User: A lysine on one strand of my target, the Arc family DNA-binding protein from Periweissella beninensis, sits among charged residues of an antibody Fv. How does the antibody meet it?

Target: MSDEKRFLLRLSQDLYDQISELARKDHRSVNSYIVNLLAQQLPINNFEDRHIIKQIINGASLDLVNNLVYVNGIYYRFKTDNNLSIDISANYCIVATDGNLLTLQRV

Starting Fv: VH: EVQLVQSGAEVKKPGESLRISCKGSGYTFTSSFSEWVRQMPGKGLEWMGDIFPKYSVITYSPSFQGHVTISADKSISTAYLQWSSLKASDTAMYYCARLSFAGNTPPIYWGQGTLVTVSS VL: DIVMTQTPLSLPVTPGEPASISCKSSQSLLNTQSNIQALTWYLQKPGQSPQLLIYWASNRASGVPDRFSGSGSGTDFTLKISRVEAEDVGVYYCQNRVNLPYTFGQGTKLEIK

Predicted complex (target, then binder):
Amino acid sequence: MSDEKRFLLRLSQDLYDQISELARKDHRSVNSYIVNLLAQQLPINNFEDRHIIKQIINGASLDLVNNLVYVNGIYYRFKTDNNLSIDISANYCIVATDGNLLTLQRV
Amino acid sequence: EVQLVQSGAEVKKPGESLRISCKGSGYTFTSSFSEWVRQMPGKGLEWMGDIFPKYSVITYSPSFQGHVTISADKSISTAYLQWSSLKASDTAMYYCARLSFAGNTPPIYWGQGTLVTVSS
Amino acid sequence: DIVMTQTPLSLPVTPGEPASISCKSSQSLLNTQSNIQALTWYLQKPGQSPQLLIYWASNRASGVPDRFSGSGSGTDFTLKISRVEAEDVGVYYCQNRVNLPYTFGQGTKLEIK
């Protein structure tokens, strides 16, 4: 089951070349790099549709390579509230947000 | 042992201000949610909102946003519920509750409640 | 708002017999991020504050007797008491914790007899 939308994105060659080189240096696909950039720019502004405080995230769903998690249709960056690394076998509670950055507390 | 101790019962008149308190002990207050729940006389429970003190994250139920203020004082592990101008319809029992999944079971503990009576 | 509907609203039970309380939600309580059913059960005994019984639909809180069990998923949840005891009297509430506001059911009053 996929909750992904596919569409054609047109970029200038110059922009594509820049993104492609940055993605390569960061050891990511072009798609992953673009998704990460877009996620960093999408702040949460709508209380009713995008309120995520107290949501529980399975550690296995956290993308540790790209530092992203997909919540309610939006990619967010994350950190732990105690600076410990993510245990993929654990669950995490969202206890704070700062723009598209989530603070996670281990459950 | 986790404990939540609330301030004593209040008898107030319409238009007066009030702040009631909930002091938590036996857990890390700043890293737990402190929630407020209203129970009107003879009625069920209504979630009002909460605070996560470490990051000062406050969330209100839409029904209570603008009508009450939730706050906390981390230095004394105390959460507050406050009205600037009470109405007779604010007469109710008010409970605080602590929510945390971080290494604790049960994840939810309740205070003993604070009865607020507002009458002319 | 997610509407939580409990049935029955009044539940007289003979001691030693089972009891069952239904809680239906107007929307799914499944948290798809963690596959958790975000449904909580409480008991409010006469003159007392509520106490946690079950969280995440089926997890019994520490110190809660094993005669209490919770089940269900999506929009349909059940609290069962295998053998009712006198100390079980009070009002039982379910609560949605999947989305704001975290609404409660109307309560089910369990009484002996």
């Amino acid at each position: 089951m996929s909750d992904e939308k596919r569409f054609l994105l047109r970029l200038s060659q110059d922009l594509y070349d820049q993104i492609s080189e940055l993605a390569r240096k960061d050891h990511r696909s072009v798609n992953s790099y673009i998704v990460n950039l877009l996620a960093q720019q999408l702040p949460i502004n709508n209380f009713e549709d995008r309120h995520i405080i107290k949501q529980i995230i399975n550690g296995a769903s956290l993308d540790l390579v790209n530092n992203l998690v997909y919540v309610n249709g939006i990619y967010y960056r994350f950190k732990t509230d105690n600076n410990l690394s993510i245990d993929i076998s654990a669950n995490y509670c969202i206890v704070a947000t700062d723009g598209n950055l989530l603070t996670l507390q281990r459950v | 042992e986790v404990q939540l101790v609330q301030s004593g019962a209040e008898v107030k008149k319409p238009g007066e201000s009030l702040r009631i308190s909930c002091k938590g002990s036996g857990y890390t207050f700043t890293s737990s949610f402190s929630e407020w729940v209203r129970q009107m006389p003879g009625k069920g429970l209504e979630w009002m909102g909460d605070i996560f003190p470490k990051y000062s994250v406050i969330t209100y139920s839409p029904s209570f946003q603008g009508h009450v203020t939730i706050s906390a004082d981390k230095s004394i592990s105390t959460a507050y519920l406050q009205w600037s101008s009470l109405k007779a319809s604010d007469t109710a029992m008010y409970y605080c509750a602590r929510l945390s999944f971080a290494g604790n079971t049960p994840p939810i503990y309740w205070g003993q409640g604070t009865l607020v009576t507002v009458s002319s | 708002d997610i509407v939580m509907t409990q049935t029955p609203l009044s539940l007289p039970v003979t001691p030693g017999e089972p009891a069952s309380i239904s809680c239906k939600s107007s929307q799914s309580l499944l948290n798809t991020q963690s596959n958790i059913q975000a449904l909580t059960w409480y008991l409010q005994k006469p003159g007392q504050s509520p106490q946690l019984l079950i969280y995440w639909a089926s997890n019994r809180a520490s110190g809660v007797p094993d005669r209490f069990s919770g089940s269900g998923s999506g929009t349909d949840f059940t609290l069962k008491i295998s053998r009712v005891e006198a100390e079980d009297v009070g009002v039982y509430y379910c609560q949605n914790r999947v989305n704001l506001p975290y609404t409660f059911g109307q309560g089910t009053k369990l009484e002996i007899k």

Model: That is target Lys54, which forms salt bridges with VH Glu35 and Asp50 but also lies near the positive VL Arg97. Elsewhere, VH aromatics cover target Val95, and both chains meet target Ile56 and Val107. Numbering is sequential along each chain. All structures and outcomes here are computed, so experiments might show something different.

User: What happens with VH Ser31 to Asn plus VH Leu99 to Ile?

Model: Predicted affinity decreases sharply. Originally, the VH Ser31 backbone hydrogen-bonds to target Gln105, and VH Leu99 rests against target Lys54. The variant cannot be placed reliably, so its contacts are unknown and neither swap can be singled out.

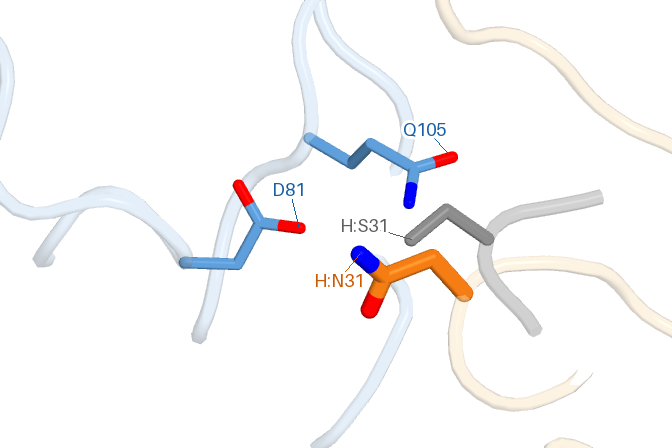
VH Ser31 to Asn near target Asp81 and Gln105, with the old side chain gray, the new one orange and target residues blue. Here and below, any dashes link polar atoms that lie close in one sampled model; only those that persist from model to model count as bonds in the text.

User: And VH Lys54 to Tyr, VH Ala102 to Trp and VL Ser34 to Tyr?

Model: This variant ranks far worse, with no dependable binding position. Beforehand, VH Lys54 hydrogen-bonds to the backbone of target Asp81, VL Ser34 does likewise with target Ile56, and VH Ala102 grazes target Gln105 and Arg106. The bulky rings may crowd the interface.

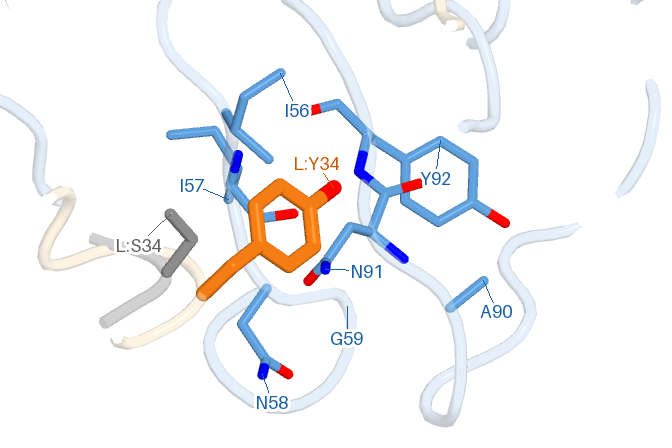
VL Ser34 to Tyr, overlaid on the earlier design's pose, near target Ile56, Ile57, Asn58 and Asn91.

User: What about VL Ser34 to Asp with VL Leu100 to Ile?

Model: By the model, it is far less likely to bind, so the start remains the working design. VL Ser34 normally nestles against target Ile56, and VL Leu100 against target His51, but the new arrangement is uncertain. Both variants replacing this serine fare badly, hinting that a small, neutral side chain fits, though neither isolates it.

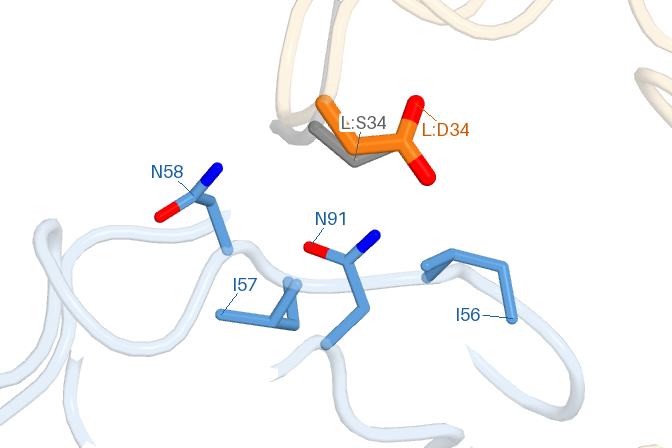
VL Ser34 to Asp beside target Ile56, Ile57, Asn58 and Asn91.

User: How does VH Phe52 to Leu fare alone?

Model: It is predicted to diminish binding greatly. The phenylalanine lies against target Val95, while the leucine variant has no trustworthy placement. A broad, flat ring may cover that hydrophobic spot better than a branched chain.

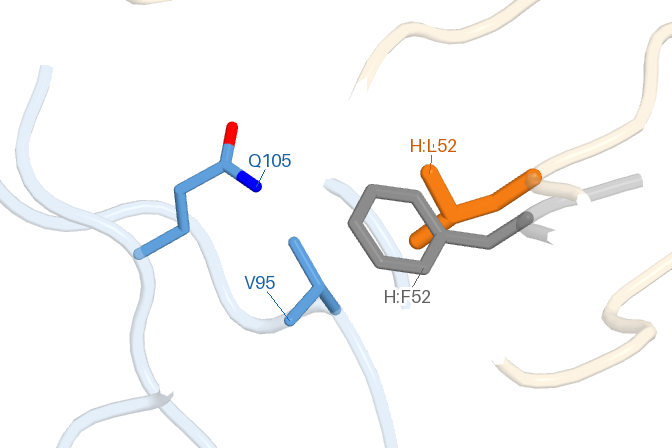
VH Phe52 to Leu with target Val95 and Gln105.

User: What does VH Phe101 to Tyr do?

Model: Predicted affinity increases, and this becomes the working design. Either ring contacts target Ile56 and Val107, but VL Trp56 now also reaches target Ile56. The added hydroxyl shows no hydrogen bond to the target, so the benefit may come from snugger packing nearby.

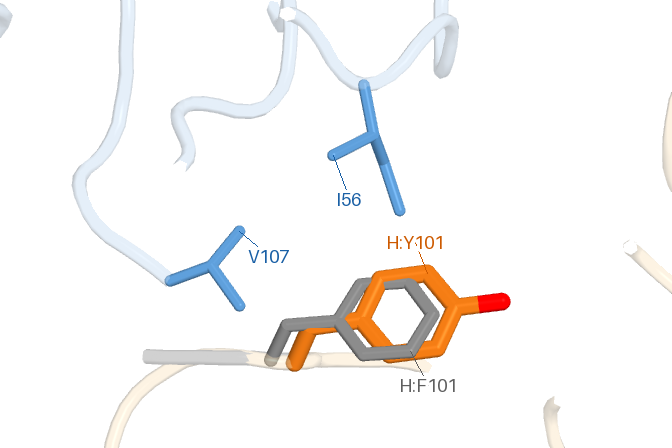
VH Phe101 to Tyr beside target Ile56 and Val107.

User: And VH Val57 to Thr together with VL Gln33 to Asn?

Model: The pair ranks better, and both swaps are carried forward. Threonine, shaped like valine, keeps the contact with target Ile53 and trades packing against target Ala96 for a hydrogen bond to the target Val95 backbone. The shorter VL Asn33 retains the backbone pairing with target Asn58 and bonds to target Gln55, giving up target Ile57, Tyr70 and Val71.

Target Asp81 also gains a salt bridge from VH Lys54 and a hydrogen bond from VH Tyr55. Better polar pairing plausibly helps, but the credit cannot be divided between the swaps.

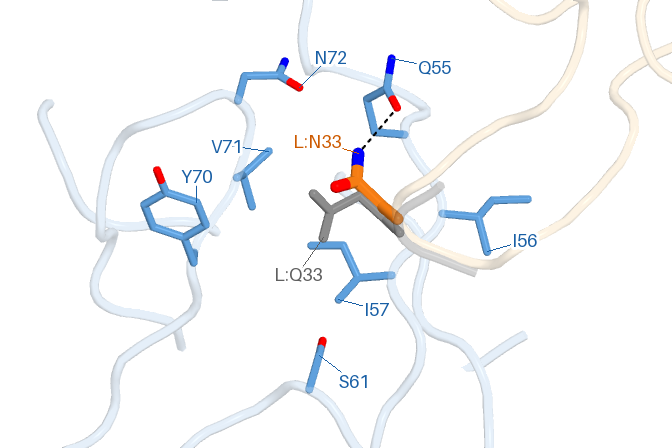
VL Gln33 to Asn near target Gln55, Ile57, Tyr70 and Val71.

User: What about VH Phe52 to His?

Model: The model makes this less likely to bind. Phenylalanine touches target Val95 and Gln105 in the working design. Histidine keeps only the valine, and VH Leu99 leaves target Lys54. Taken with the leucine result, this suggests a preference for a large, nonpolar ring.

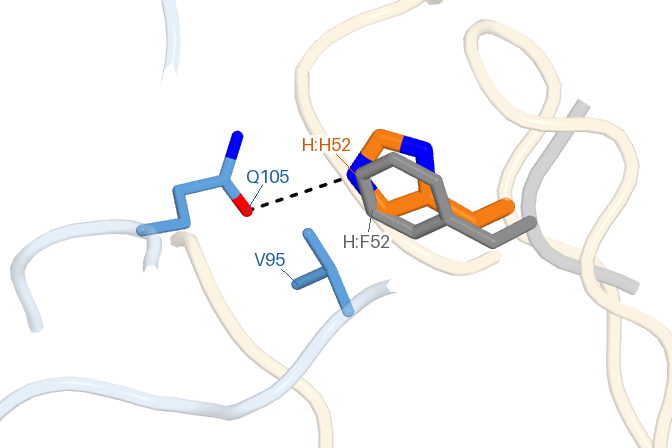
VH Phe52 to His with target Val95 and Gln105.

User: Suppose VH takes Lys54 to Arg, Ser100 to Asp and Tyr101 to Val?

Model: Predicted affinity decreases. Arginine preserves the salt bridge to target Asp81, while aspartate loses serine's faint touch on target Gln105. VH Val101 meets target Cys93 and Gln105 instead of Ile56 and Val107, and VL Trp56 also loses target Val107. Uncovering that hydrophobic patch is a possible cause, though the swaps are not separated.

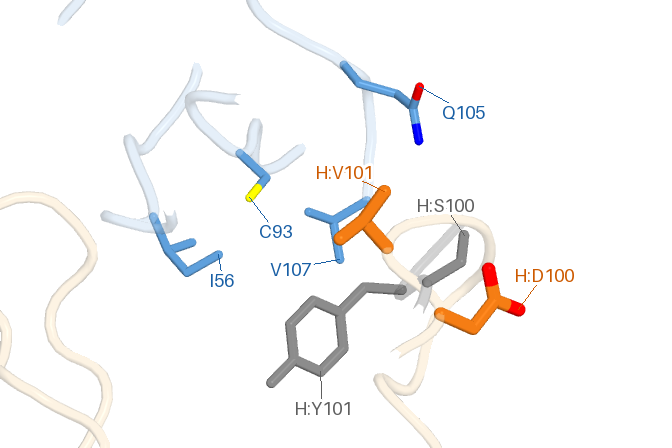
VH Tyr101 to Val and Ser100 to Asp near target Ile56, Cys93, Gln105 and Val107.

User: How about VL Tyr102 to Glu?

Model: This swap is predicted to boost binding and joins the working design. Tyrosine simply leans on target Lys54, whereas glutamate keeps that contact and adds a salt bridge. Extra negative charge probably suits a lysine held so near VL Arg97. Hydrogen bonds also rearrange: VL Asn99 takes over target Gln55, and VL Asn33 turns to target Ser61 and the Tyr70 backbone.

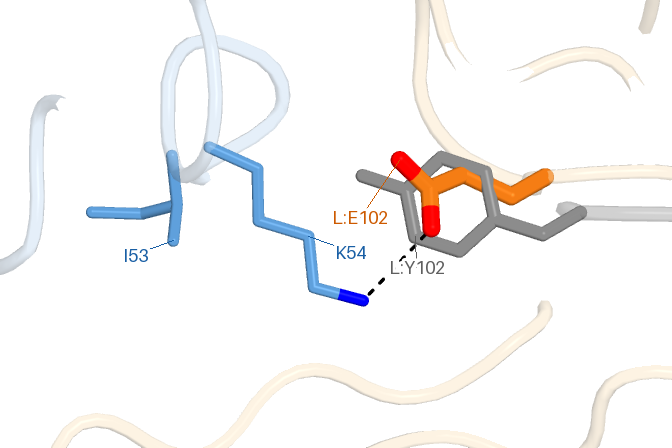
VL Tyr102 to Glu beside target Ile53 and Lys54.

User: What follows from Ser56 to Gly, Thr105 to His and Pro107 to Ile, all in VH?

Model: The variant ranks better and becomes the working design. None of these positions holds the target steadily before or after, though VH His105 brushes target Val107. Elsewhere, VH Phe33, Asp50 and Thr59 gain packing against target Cys93, Lys54 and Ile53, respectively, while VL Asn33 loses its newest hydrogen bonds and VH Ala102 leaves target Gln105. Adding glycine and removing proline may let the loops settle differently, but direct contacts do not explain the gain.

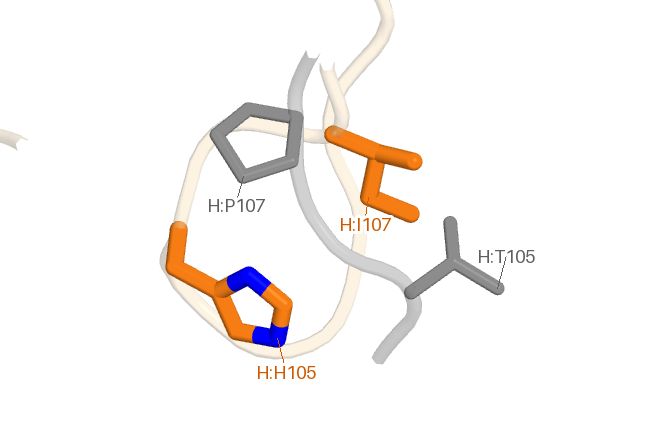
VH Thr105 to His and Pro107 to Ile, with the old binder overlaid on the new pose and no target residue near enough to draw.

User: And VL Leu100 to Phe?

Model: Predicted affinity is about unchanged, so leucine stays. The ring keeps target His51 and extends to target Ile53 and Lys54, while VH Thr59 loses target Ile53. These changes may offset each other.

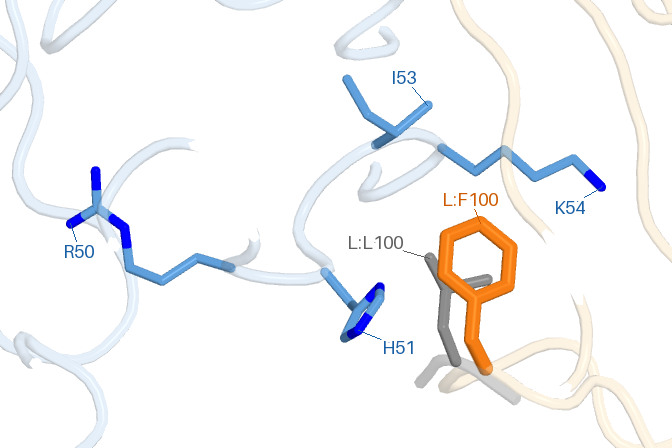
VL Leu100 to Phe near target Arg50, His51, Ile53 and Lys54.

User: What if VH Tyr101 to Phe is combined with VL Glu102 to Tyr?

Model: That double reversion ranks worse. The VH ring keeps target Cys93 and Val107 but loses target Ile56, and VL Tyr102 touches target Lys54 without a salt bridge. Both losses may matter, since each forward swap helps separately.

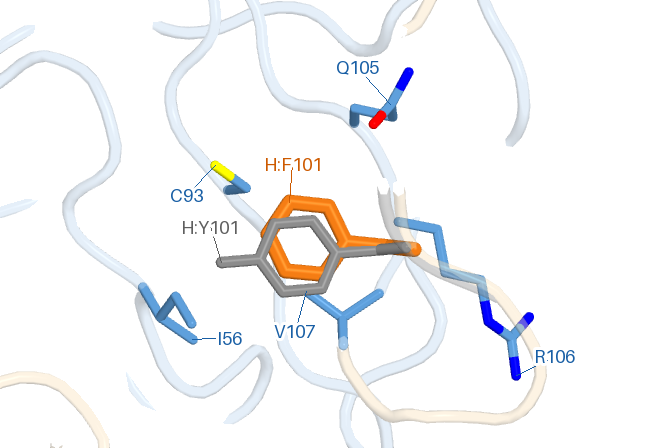
VH Tyr101 to Phe with target Ile56, Cys93 and Val107.

User: How about VH Tyr101 to Gly plus VL Arg97 to Lys?

Model: Together they are predicted to diminish binding. Glycine gives up the ring's packing against target Ile56, Cys93 and Val107, only skimming the last. VL Lys97 still puts positive charge beside target Lys54. The missing ring seems the likelier cause, though it is not isolated.

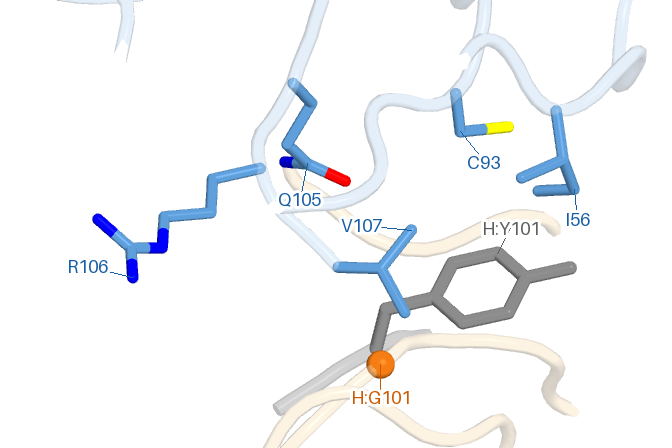
VH Tyr101 to Gly with target Ile56, Cys93 and Val107.

User: What does VL Ile36 to Met do?

Model: Predicted affinity decreases steeply. Isoleucine sits against target Ile56, while methionine finds no stable contact. Hydrogen bonds from VL Ser34 to the target Ile56 backbone and from the VL Val98 backbone to target Gln55 also disappear. The branched side chain may brace this region in a way flexible methionine cannot.

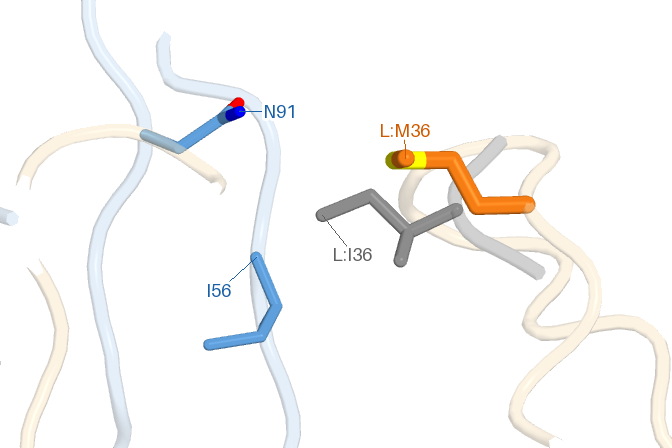
VL Ile36 to Met near target Ile56 and Asn91.

User: And VL Trp56 to Ser?

Model: It is less likely to bind, by the model. Tryptophan spans target Ile56 and Val107, and serine holds neither. VL Asn31 and Asn33 also lose hydrogen bonds to the target backbone, suggesting that the large ring helps position their loop.

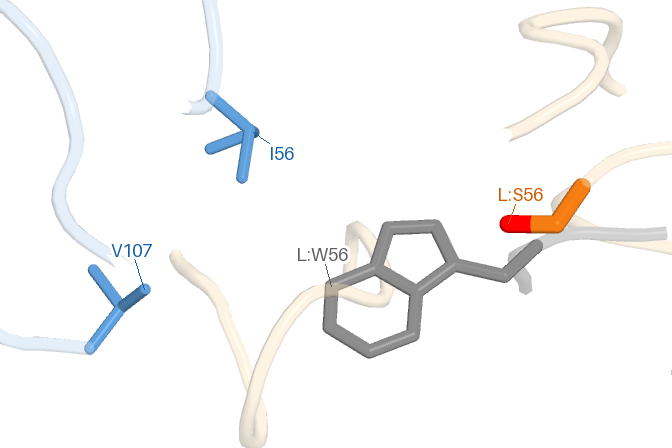
VL Trp56 to Ser beside target Ile56 and Val107.

User: Which design comes out best overall?

Model: The working design carrying VH Ser56 to Gly, Val57 to Thr, Phe101 to Tyr, Thr105 to His and Pro107 to Ile, with VL Gln33 to Asn and Tyr102 to Glu. It ranks far better than the start, and its interface is predicted with confidence.

Final Fv: VH: EVQLVQSGAEVKKPGESLRISCKGSGYTFTSSFSEWVRQMPGKGLEWMGDIFPKYGTITYSPSFQGHVTISADKSISTAYLQWSSLKASDTAMYYCARLSYAGNHPIIYWGQGTLVTVSS VL: DIVMTQTPLSLPVTPGEPASISCKSSQSLLNTNSNIQALTWYLQKPGQSPQLLIYWASNRASGVPDRFSGSGSGTDFTLKISRVEAEDVGVYYCQNRVNLPETFGQGTKLEIK

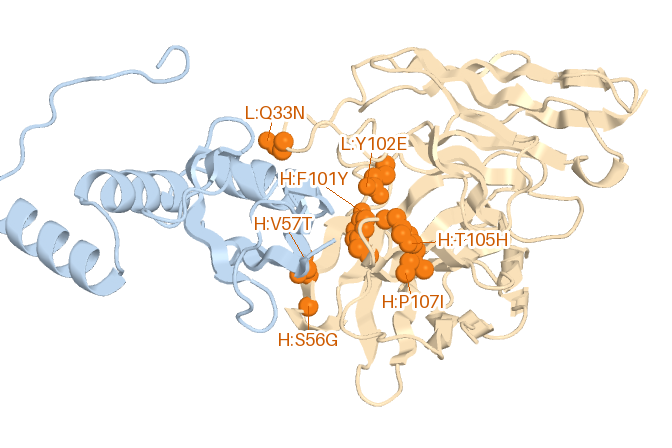
The whole final complex, with the target pale blue, the binder pale orange and side chains that differ from the start as orange spheres.

User: So what does this target want from a binder?

Model: The predictions favor acidic side chains around target Lys54, supplied by VH Glu35, VH Asp50 and VL Glu102. Over target Ile56 and Val107, they favor the large rings of VH Tyr101 and VL Trp56, with branched VL Ile36 alongside. Target Val95 is best served by phenylalanine at VH position 52, accompanied by VH Phe33 and Tyr55.

Around these patches, the favored design has compact polar residues bonding to the target backbone, including VH Thr57 and VL Ser34, and pairs VH Lys54 with target Asp81. The predictions argue against shrinking the key rings, putting methionine at VL position 36 and, less certainly, adding bulk or charge at VL position 34.